# Side-chain swaps in an antibody Fv against urease subunit beta

The starting design is an antibody Fv modelled with both chains resting on the loops and strands of urease subunit beta from Haloquadratum walsbyi.

Starting design: VH: EVQLVQSGAEVKKPGESLKISCKGSGYDFTLHAIGWVRQMPGKGLEWMGIIDPDDSETRYSPSFQGQVTISADKSITTAYLQWSSLKASDTAMYYCARIQETPDSSFLDLWGQGTLVTVSS VL: DIVMTQTPLSSPVTLGQPASISCRSSQSPEESDNLIFVSWLQQRPGQPPRLLIYEDSKRFSGVPDRFSGSGAGTDFTLKISRVEAEDVGVYYCMQSNFGRTTFGGGTKVEIK

Target: MSNITPGELIPADKPVEINADRETTSVTVENTGDRPSQVGSHFHFFETNPALSFDRKSAYGMRLDIPAGTAIRFEPGCEKDVDLVAIGGDRIVKGMGGLVNGELDADETREQAFERARNADYMEEQ

Numbering is sequential along each chain. In CDR-H3, heavy-chain Glu101 hydrogen-bonds to the backbone of target His42 and Phe43. CDR-H2 meets target His42, Pro67 and Ala68, while CDR-H1 lies along the target loop from Ile87 to Val93. The light chain covers target Pro36 to Gln38 and Gly69 to Ala71, and reaches target Arg73.

All structures, and the effect of every swap, are computed rather than measured. Each design is made from, and compared with, the best so far, called the incumbent.

## 1. Heavy-chain Pro103 to Leu

The predicted outcome of swapping heavy-chain Pro103 to Leu is a slight improvement in target engagement. In CDR-H3, proline rests against target Phe43. Leucine keeps that contact and also reaches target Thr48, which may account for the small gain. This design becomes the incumbent.

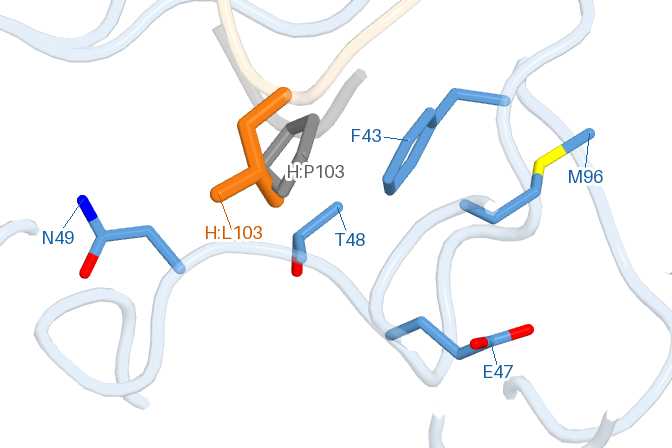
Heavy-chain Pro103 (gray) to Leu (orange), with target residues including Phe43 and Thr48 in blue. These views use one predicted model apiece and draw its polar contacts as dashes; the text follows the consensus of the predictions, so the two can differ.

## 2. Heavy-chain Ala33 to Leu

For heavy-chain Ala33 to Leu, the call is that predicted binding is up. Alanine at this CDR-H1 position only grazes target Ala68, whereas leucine fits against both target His42 and Ala68. The larger nonpolar group plausibly fills a gap, outweighing the loss of a salt bridge between heavy-chain Asp54 and target Arg63. The swap is carried forward.

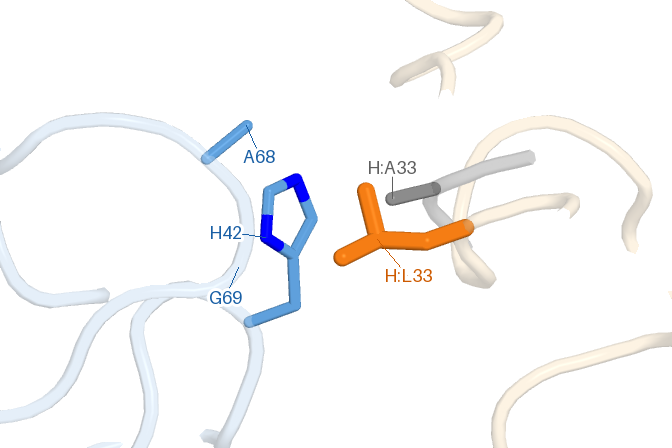
Heavy-chain Ala33 to Leu, with target His42, Ala68 and Gly69.

## 3. Light-chain Phe98 to Gly

Light-chain Phe98 to Gly is flagged in the prediction as probably looser than the incumbent. The CDR-L3 ring spans target Gln38, Gly40 and Gly69 to Ala71, while glycine just brushes target Gly69 and Thr70. New CDR-H2 contacts appear but seem not to replace that broad cover. The incumbent stays.

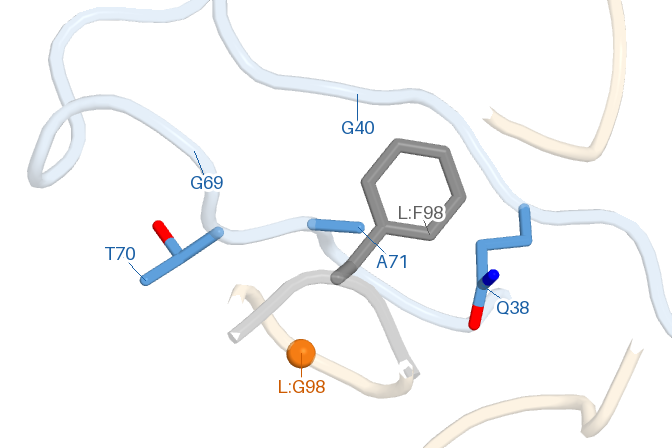
Light-chain Phe98 to Gly, with target Gln38, Gly40 and Gly69 to Ala71.

## 4. Heavy-chain His32 to Phe and Leu33 to Tyr

With heavy-chain His32 to Phe and Leu33 to Tyr, the complex is expected to form far less readily. Position 32 goes from no stable contact to a faint one with target His42. Tyrosine keeps leucine's partners, adds target Gly69 and hydrogen-bonds to target Ser41.

These added contacts do not explain the loss. Adjacent bulky rings may crowd the interface or distort CDR-H1, but neither swap can be blamed alone. Both are dropped.

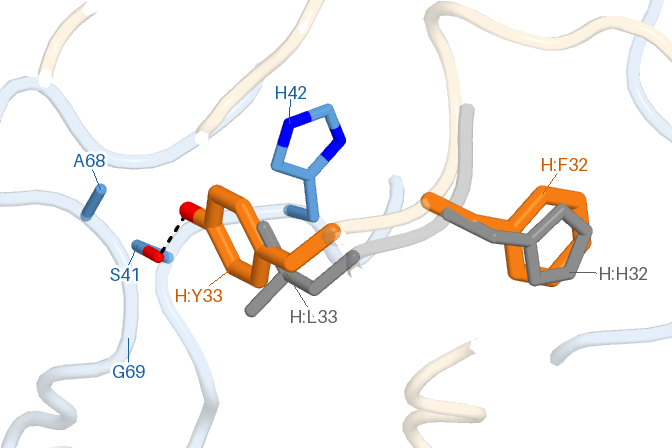
Heavy-chain His32 to Phe and Leu33 to Tyr, with target Ser41, His42, Ala68 and Gly69.

## 5. Heavy-chain Glu101 to Met and light-chain Asn34 to Gln

In this binder, heavy-chain Glu101 to Met with light-chain Asn34 to Gln slightly reduces predicted binding. Methionine still lies against target Gly40 and His42, but loses the carboxylate's hydrogen bonds to the backbone of target His42 and Phe43. In CDR-L1, either amide only skims target Gln38, Ala71 and Arg73. The lost bonds are a plausible cause, though the swaps are not separated. Neither is kept.

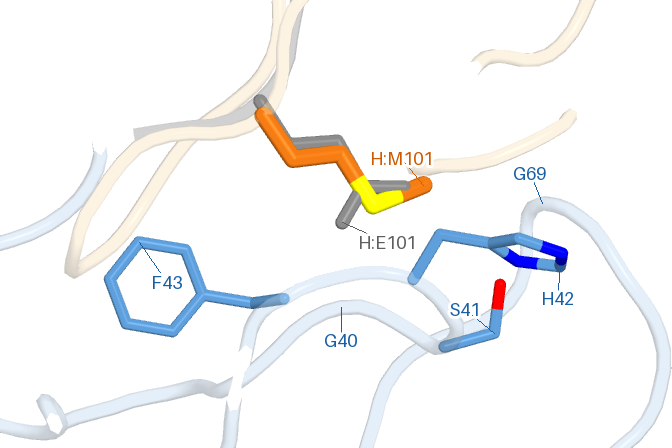
Heavy-chain Glu101 to Met, with target Gly40, His42 and Phe43.

## 6. Heavy-chain Thr30 to Lys

The computed outcome of heavy-chain Thr30 to Lys is a slight loss of engagement. Threonine in CDR-H1 hardly meets target Gly89 and Asp90; lysine leans on the first and forms a salt bridge with the second. The new ion pair may not repay the cost of desolvating and ordering a long side chain. Threonine stays.

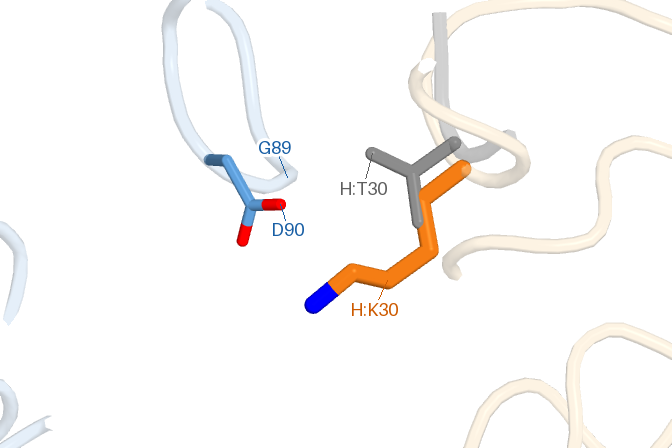
Heavy-chain Thr30 to Lys, with target Gly89 and Asp90.

## 7. Heavy-chain Leu31 to Thr and light-chain Ser32 to Tyr

For heavy-chain Leu31 to Thr with light-chain Ser32 to Tyr, predicted binding is about flat. Threonine trades leucine's nonpolar contact with target Val93 for glancing ones with target His42, Gly88 and Ile92. Light-chain position 32 bonds to target Arg73 through its own backbone, so tyrosine can do the same. Elsewhere, CDR-H2 gains contacts with target Lys14 and Pro15 while some with target Gln38 are lost, so effects may cancel. The incumbent stands.

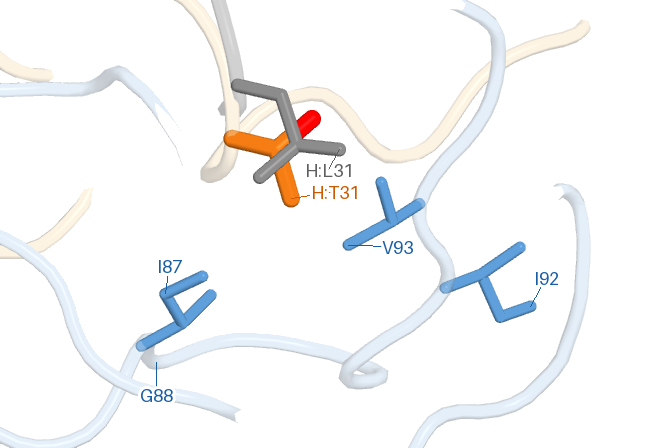
Heavy-chain Leu31 to Thr, with target Ile87, Gly88, Ile92 and Val93.

## 8. Light-chain Phe98 to Leu

If light-chain Phe98 is swapped to Leu, the complex is predicted to form less readily. Of the ring's partners, leucine retains only target Gln38. Taken with the glycine design, this suggests that hydrophobicity is not enough: a broad, flat ring seems to suit the surface around target Gly40 and Gly69. Phenylalanine stays.

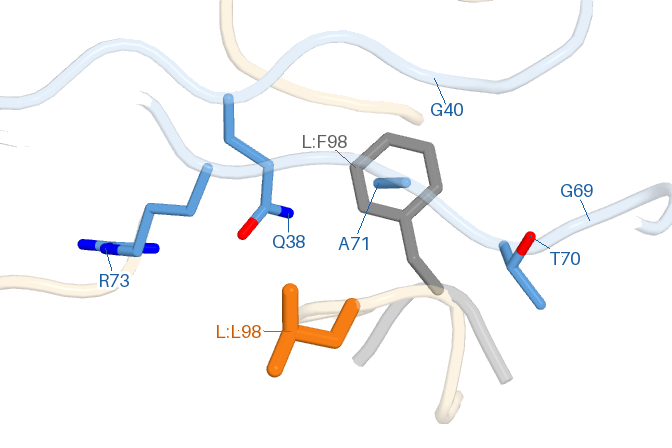
Light-chain Phe98 to Leu, with target Gln38, Gly40, Gly69 to Ala71 and Arg73.

## 9. Heavy-chain Leu33 to Met

Heavy-chain Leu33 to Met does not appreciably alter modelled binding. Methionine preserves the contacts with target His42 and Ala68 and extends to target Gly69. The site appears to accept a medium-sized nonpolar side chain, branched or not. Leucine remains in the incumbent.

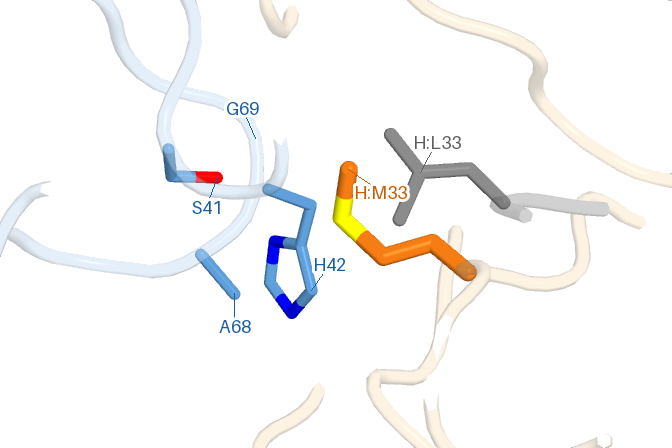
Heavy-chain Leu33 to Met, with target Ser41, His42, Ala68 and Gly69.

## 10. Heavy-chain Leu103 to Pro

The predicted outcome of heavy-chain Leu103 to Pro is a slight improvement. Restoring the original residue keeps target Phe43 and gives up target Thr48, while heavy-chain Arg59 regains a hydrogen bond to the backbone of target Ala68.

The opposite swap also gives a slight gain in design 1, so the Thr48 contact is no dependable advantage. Heavy-chain Leu33 may have changed the context, or both differences may be too small to interpret. Proline is carried forward.

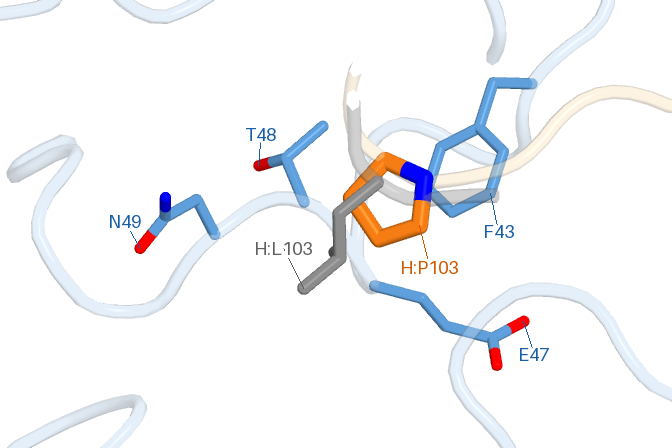
Heavy-chain Leu103 to Pro, with target Phe43 and Glu47 to Asn49.

## 11. Light-chain Asp33 to Glu and Asn97 to Asp

The call for light-chain Asp33 to Glu with Asn97 to Asp is that computed binding is slightly up. In CDR-L1, position 33 goes from grazing target Arg73 to hydrogen-bonding it through the binder's backbone. In CDR-L3, position 97 comes into marginal contact with target Gly69. A small shift of the loops could be responsible, but credit cannot go to either swap alone. Both enter the incumbent.

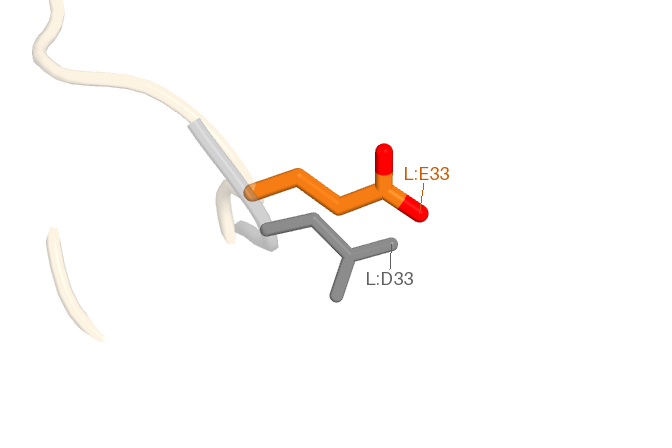
Light-chain Asp33 to Glu, with no target residue near enough to be drawn.

## 12. Heavy-chain Ile34 to Leu

Heavy-chain Ile34 to Leu is flagged as probably indistinguishable from the incumbent in predicted binding. Neither isomer makes lasting contact with the target from this CDR-H1 position, and contacts gained and lost elsewhere have no evident net effect. The swap is not kept.

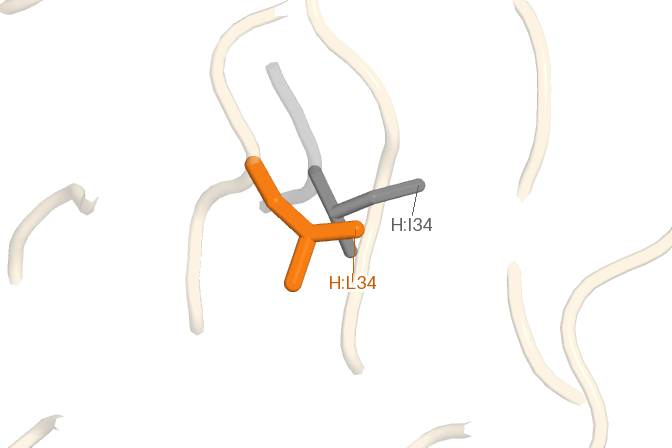
Heavy-chain Ile34 to Leu, with no target residue close enough to show.

## 13. Light-chain Ile36 to Leu

With light-chain Ile36 to Leu, the complex is expected to form about as readily. This CDR-L1 residue has no persistent target contact before or after, which is consistent with a conservative swap mattering little. The incumbent is unchanged.

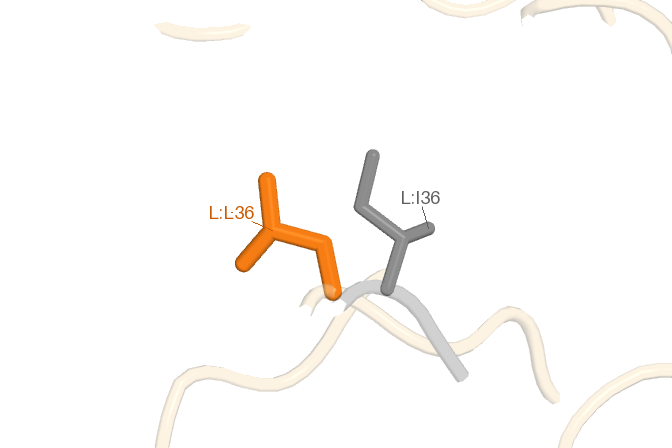
Light-chain Ile36 to Leu, with no target residue within drawing range.

## 14. Heavy-chain Asp28 to Ala

In this binder, heavy-chain Asp28 to Ala leaves predicted binding essentially unaltered. The CDR-H1 aspartate hydrogen-bonds to the backbone of target Asp90 and Arg91, but also sits near the negative charge of that Asp90. Alanine, which only brushes target Ile92, removes both the bonds and the likely repulsion, and the two may offset each other. Aspartate stays.

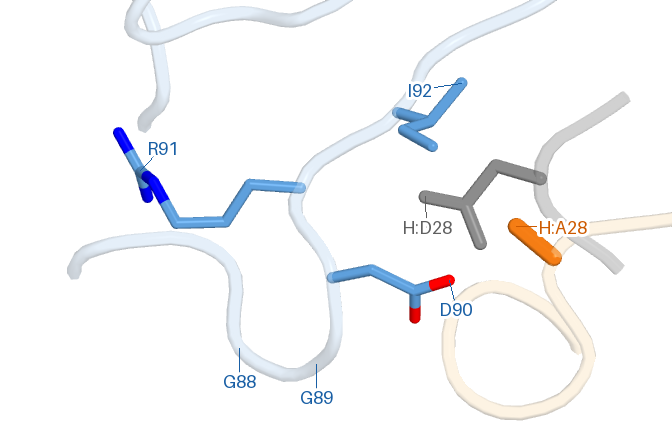
Heavy-chain Asp28 to Ala, with target Gly88 to Ile92.

## The final design

The best overall is design 11, which differs from the start by heavy-chain Ala33 to Leu, light-chain Asp33 to Glu and light-chain Asn97 to Asp. It is predicted to engage the target far better than the starting design, with moderate confidence in the modelled interface.

Final design: VH: EVQLVQSGAEVKKPGESLKISCKGSGYDFTLHLIGWVRQMPGKGLEWMGIIDPDDSETRYSPSFQGQVTISADKSITTAYLQWSSLKASDTAMYYCARIQETPDSSFLDLWGQGTLVTVSS VL: DIVMTQTPLSSPVTLGQPASISCRSSQSPEESENLIFVSWLQQRPGQPPRLLIYEDSKRFSGVPDRFSGSGAGTDFTLKISRVEAEDVGVYYCMQSDFGRTTFGGGTKVEIK

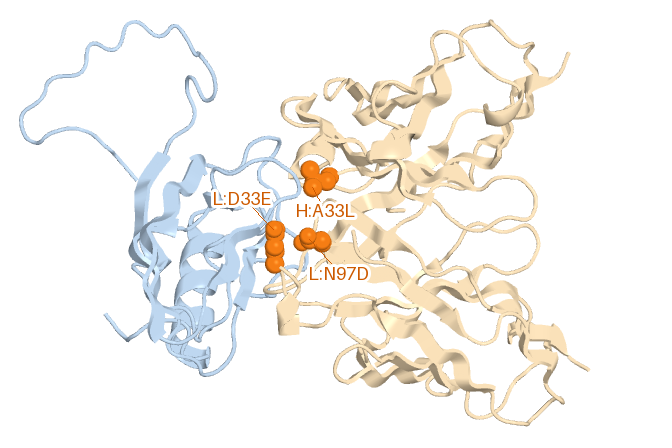
The final complex, with the target in pale blue, the binder in pale orange and side chains that differ from the start as orange spheres.

## What this target wants from a binder

The predictions favor well-fitted nonpolar cover of the target patch formed by Gln38, Gly40, His42 and Ala68 to Ala71. That means a medium-sized side chain, leucine or methionine, at heavy-chain 33 and a phenylalanine ring at light-chain 98. More tentatively, since the evidence comes from paired swaps, they favor glutamate at heavy-chain 101 to bond with the backbone of target His42 and Phe43, and light-chain Glu33 together with Asp97. Either proline or leucine at heavy-chain 103 covers target Phe43.

The predictions disfavor shrinking light-chain Phe98, combining phenylalanine and tyrosine at heavy-chain 32 and 33 and, mildly, lysine at heavy-chain 30. Conservative swaps away from the contact surface bring no predicted gain, and an added salt bridge or hydrogen bond does not by itself signal a better design.